User: A glutamine on one helix of my target, an Rrf2 family transcriptional regulator from unclassified Candidatus Omnitrophota, sits among several residues of a 74-residue minibinder.

Target: MRISAKIDYACRALLELSLHWPNHAPLQINTIAQNRQIPHKFLTQILIHLKQLGYVRSMRGKSGGYLLVRAPRNINLREVVQSFSDTGNDYDTKQKNKTDTFTSIWQEIEEETFKAMQSMTFEEIIKRESALHNVAMFAI

Starting binder: YSDAYYLFEEFLRERGVPFDDDLKRRVRAWAAARGVPVEGLTDEQLAALAVLKADGIDDPDDLELVLDDFARSQ

Predicted structure:
Amino acid sequence: MRISAKIDYACRALLELSLHWPNHAPLQINTIAQNRQIPHKFLTQILIHLKQLGYVRSMRGKSGGYLLVRAPRNINLREVVQSFSDTGNDYDTKQKNKTDTFTSIWQEIEEETFKAMQSMTFEEIIKRESALHNVAMFAI
Amino acid sequence: YSDAYYLFEEFLRERGVPFDDDLKRRVRAWAAARGVPVEGLTDEQLAALAVLKADGIDDPDDLELVLDDFARSQ
């Protein structure tokens, strides 16, 4: 399983949006880009993709921007990574006809990885972000 | 050029899609078929559209939004 730069930046954008939940006002793309160090034009692509996937909605106009449409506790890394990685929808993760020992072992390891990603909600990620910030502040 | 161009090119390369003259032609044709003006598009704009195409995003409003990022000259 591979985490592309696009997936990584998408997670960063979702983190910034999650930090502003519940939505007070649309979050401008420049704010997201600056706060999360994402190239602006690449972030435009990412936000369009997140909208198509149903994570955000956009508002047009001078005061426009992006709003998270689902609570951070209801968004997890497994679904985000799968949504961005799912370019071939007929990918069969089952073996062809028979189960062998190592096919079964690799499937078990993969399932434990997916369970970990599924438990990593954006609510939990916010908590980890806050903890890292507090440690960095005291380390100075 | 810009940091965004290199990220677009890297994304395309990761998918085995070289950003060459043939891809530029195909991206222009693809965008034109969706009613998006294609005259005067820069290589950076074509690369950005190529990323949308690779992601299966073909809504003309989204294509124009991506192009508008470049038209503002900022």

Expert: That is target Q45, contacted by binder F8, A48, V51 and L52. All structures and binding outcomes here come from computation, not measurement.

User: Binder D55, in helix 3, forms a salt bridge with target K6 and touches H49. Does D55Q gain or lose affinity?

Expert: It loses a great deal of predicted affinity, and no reliable pose emerges. Removing the charge that pairs with K6 may be responsible.

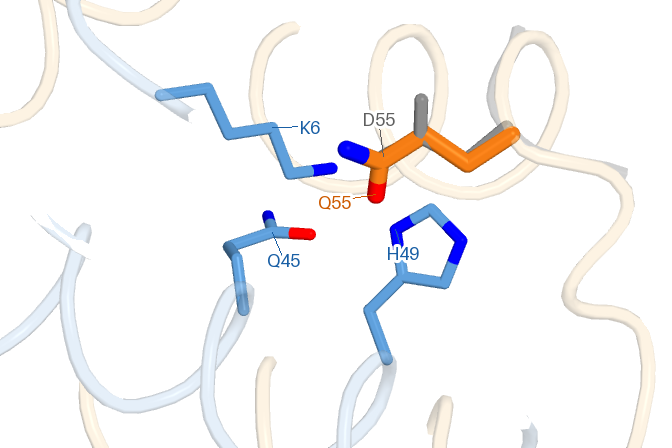
D55Q near target K6, Q45 and H49, with the old side chain gray, the new one orange and target residues blue, as in every close-up. These views use one predicted model apiece and draw its polar contacts as dashes; the description keeps to bonds found in a majority of the models.

User: Binder G56, in a loop, grazes target Q52. Tell me if G56Q compromises binding.

Expert: Yes, predicted binding is compromised, and the pose is uncertain. The loop may need glycine's backbone flexibility.

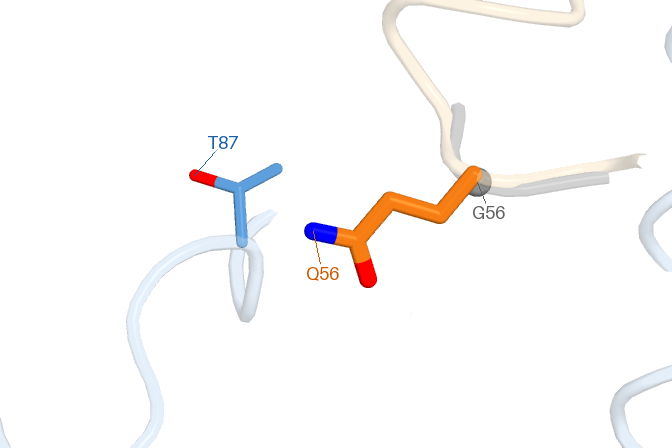
G56Q with target T87.

User: Binder V66, in helix 4, only brushes target T44, Q45 and I48. Does V66A lose or gain affinity?

Expert: Predicted affinity drops sharply, with no dependable pose. Such light contacts hardly explain that; valine may support the binder's own packing.

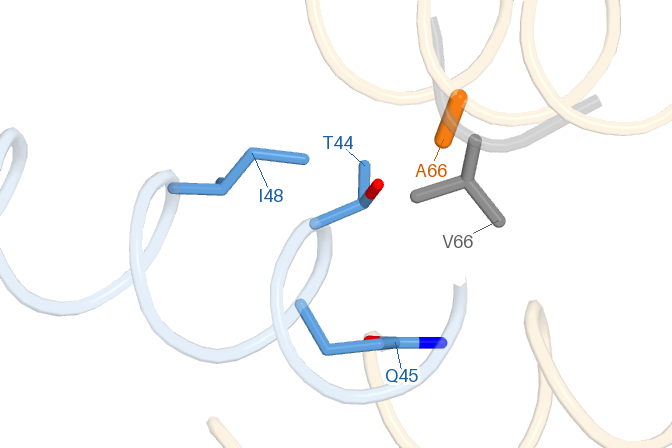
V66A near target T44, Q45 and I48.

User: Binder S73, in helix 4, has no steady target contact. With S73D, would binding suffer?

Expert: No, predicted binding improves, and this candidate becomes the working design. D73 forms a salt bridge with target K41, though that need not be the cause.

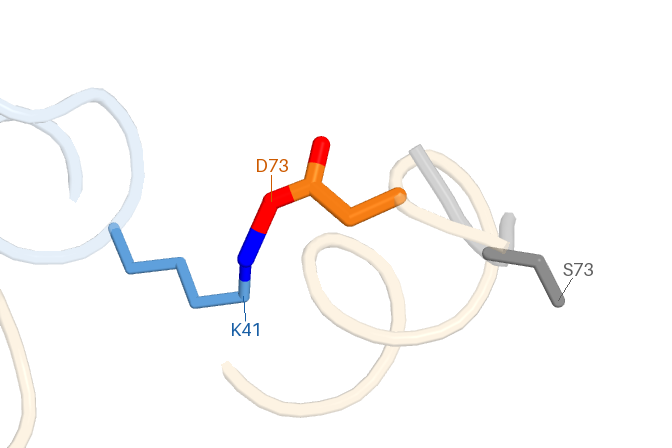
S73D beside target K41.

User: Binder F11, in helix 1, rests against target K6. Is F11W going to bind worse?

Expert: No, much better in the prediction, so it carries forward. W11 touches target K6, F42, Q45, I46, H49 and F84, suggesting that the larger ring fills a partly hydrophobic hollow. Binder E14 replaces D55 as K6's salt-bridge partner, while binder R15 comes near that like charge.

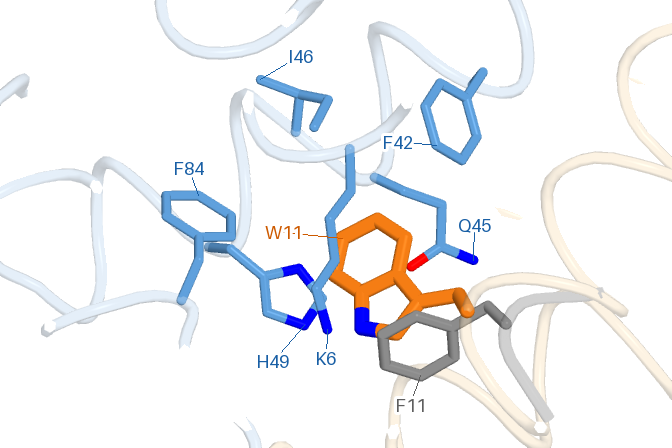
F11W among target K6, F42, Q45, I46, H49 and F84.

User: Binder I57, in the loop, lies against target I48, H49 and Q52. Does I57V reduce binding?

Expert: Yes, predicted binding falls steeply. V57 keeps I48 and makes a backbone hydrogen bond to Q52, but misses H49, while binder W11 loses target F42, Q45 and I46. Valine is probably too short to hold this arrangement.

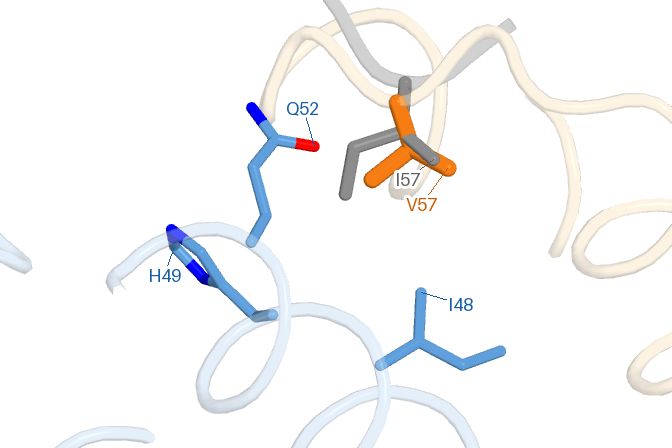
I57V near target I48, H49 and Q52.

User: Explain whether I57Y, replacing that same isoleucine, gains or loses affinity against the working design.

Expert: Neither; predicted affinity is conserved, and I57 stays. Y57 touches target H49 and Q52 and hydrogen-bonds to H49, perhaps offsetting the lost I48 contact. Reaching H49 appears to matter.

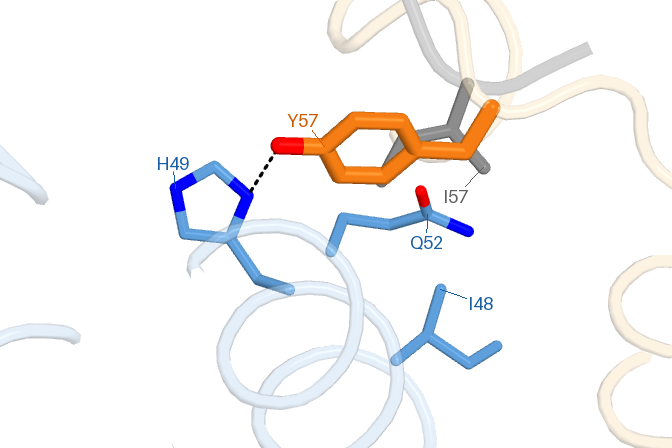
I57Y near target I48, H49 and Q52.

User: Binder A48, in helix 3, has a backbone hydrogen bond to target Q45. Tell me if A48V compromises binding.

Expert: Yes, severely, according to the model. V48 presses on Q45 without that bond, and binder L7, F8 and W11 each lose a target contact. The branched side chain probably crowds a close fit.

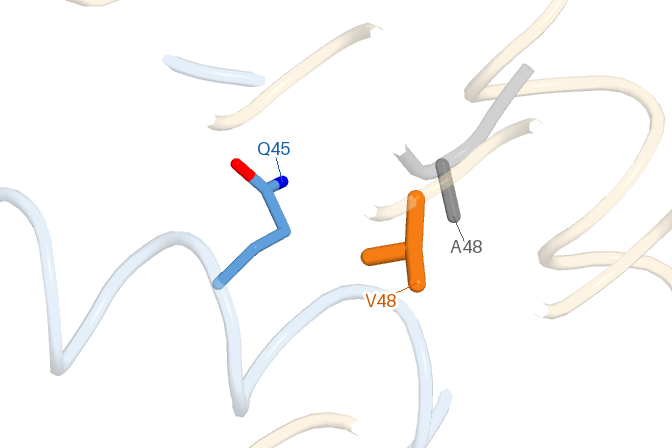
A48V beside target Q45.

User: Binder A4, in helix 1, touches target K41. Does A4F lose or gain affinity?

Expert: It loses predicted affinity. F4 adds target P39, but binder L7 loses P39, F8 loses K41 and L65 loses I48. The ring seems to displace its neighbours.

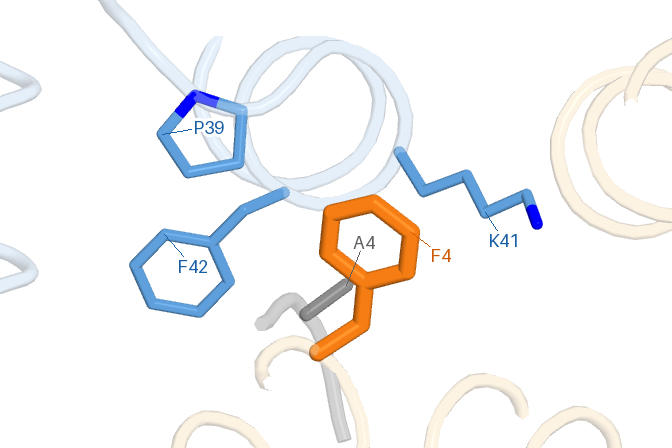
A4F near target P39, K41 and F42.

User: Binder L65, in helix 4, sits against target T44 and I48. If L65E were made, would binding suffer?

Expert: No, binding is expected to improve, and the mutation joins the working design. E65 keeps both contacts and hydrogen-bonds to target Y66. Its carbon stem likely preserves the packing while its carboxylate reaches a polar partner.

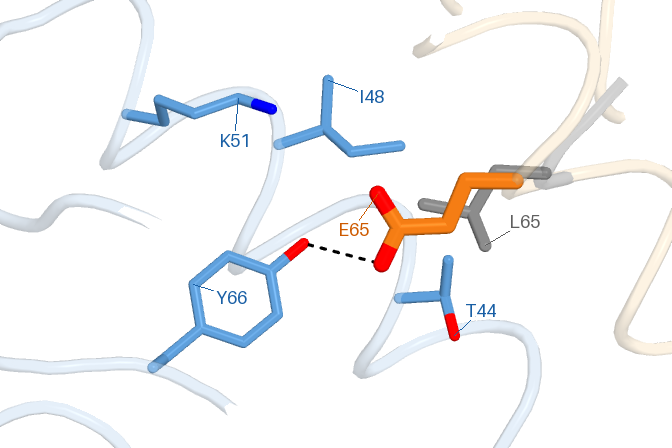
L65E near target T44, I48, K51 and Y66.

User: Binder D3, in helix 1, makes no lasting target contact. Will D3E bind worse?

Expert: No, about equally in the model, so D3 remains. E3 reaches target P39, while binder R15 loses its salt bridge to target D86. Both changes may be peripheral.

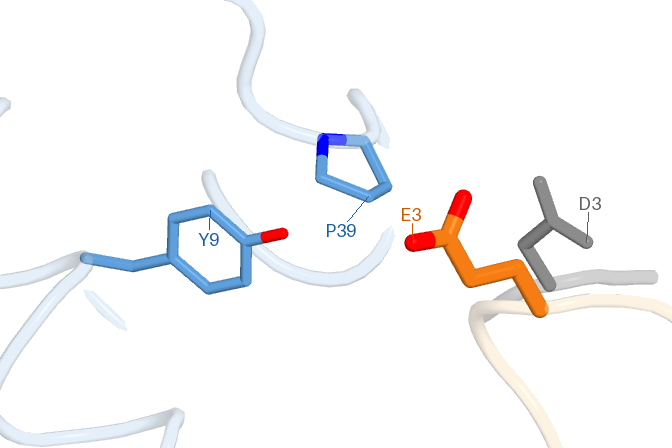
D3E near target Y9 and P39.

User: Binder V51, in helix 3, leans on target Q45. Does V51I reduce binding?

Expert: No, predicted binding holds, and V51 is retained. I51 still touches Q45, although binder L52 no longer does. There seems to be room for the extra carbon, but no benefit.

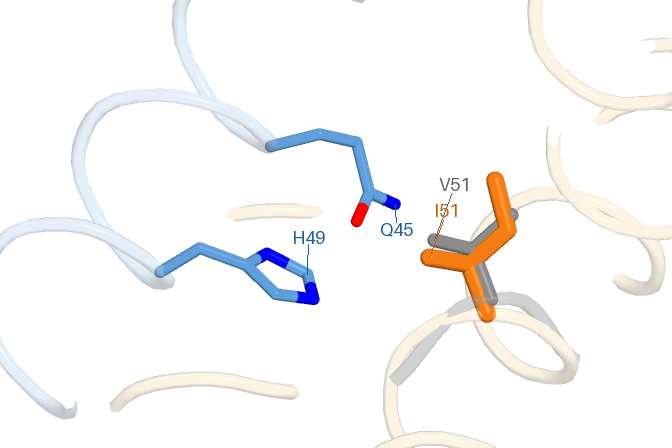
V51I near target Q45 and H49.

User: Binder L52, also in helix 3, meets target Q45 too. Does L52N gain or lose affinity?

Expert: The predicted loss is large. N52 hydrogen-bonds to Q45, but binder W11 loses target F42, I46 and H49. Leucine's hydrophobic bulk may be what keeps the tryptophan positioned.

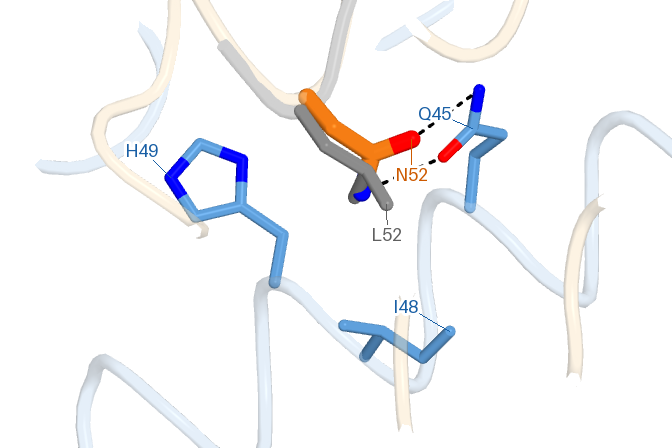
L52N near target Q45, I48 and H49.

User: Binder D73 has its salt bridge to target K41. Tell me if D73P compromises binding.

Expert: No, predicted binding is intact, though D73 stays. P73 makes no steady target contact, so the bridge looks dispensable. The contacts leave unexplained why aspartate beats serine yet only matches proline.

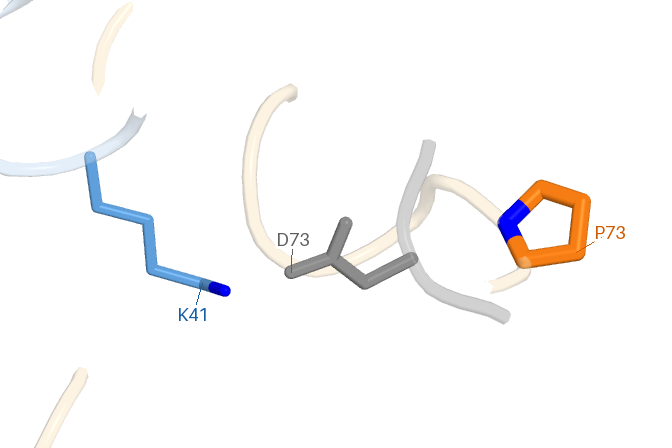
D73P beside target K41.

User: Binder F8, in helix 1, covers target K41, F42 and Q45. Does F8L lose or gain affinity?

Expert: Neither gain nor loss is predicted, and F8 is kept. L8 gives up K41 but retains F42 and Q45, so a nonaromatic hydrophobic side chain apparently suffices.

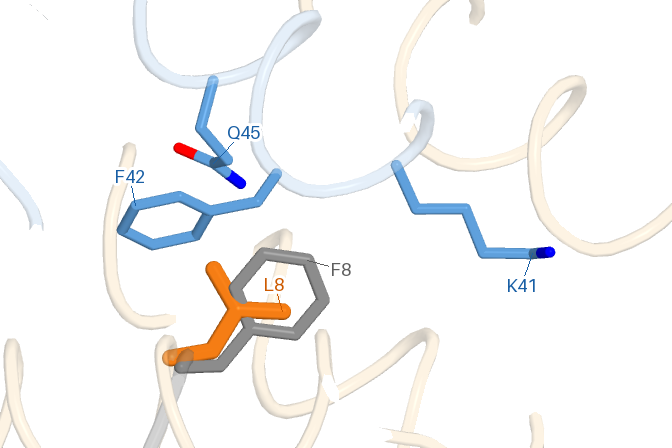
F8L near target K41, F42 and Q45.

User: Back at binder A48, with its backbone bond to target Q45, would binding suffer with A48I?

Expert: Yes, predicted binding suffers badly. I48 of the binder contacts Q45 without the bond, and binder W11 loses target H49 and F84. As with valine, crowding is the likely cause.

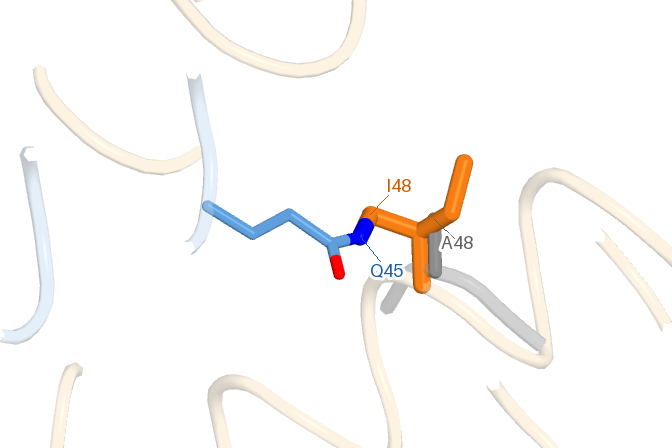
A48I beside target Q45.

User: Which design comes out best?

Expert: The one combining S73D, F11W and L65E, predicted to bind far better than the start, with a confidently modelled interface.

Final binder: YSDAYYLFEEWLRERGVPFDDDLKRRVRAWAAARGVPVEGLTDEQLAALAVLKADGIDDPDDLEEVLDDFARDQ

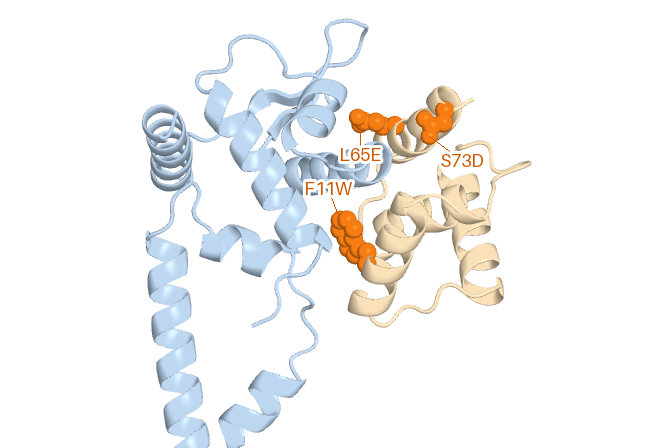
The final complex, with the target pale blue, the binder pale orange and the mutated side chains as orange spheres.

User: What does this target want from a binder?

Expert: The predictions favor tryptophan at binder position 11, against target F42, I46, H49 and F84. Around target Q45, they favor a small alanine at binder 48 and hydrophobic side chains at 8, 51 and 52. Binder 57 should reach target H49, as isoleucine and tyrosine do, and glutamate suits binder 65, near target Y66. Aspartate or proline serves at binder 73.

They also favor keeping binder D55, G56 and V66, although those are tested only in the starting design. Avoid bulk at binder 4 and 48, shortening 57 or 66, and a polar asparagine at 52. A new contact is worth little if the surrounding packing is lost.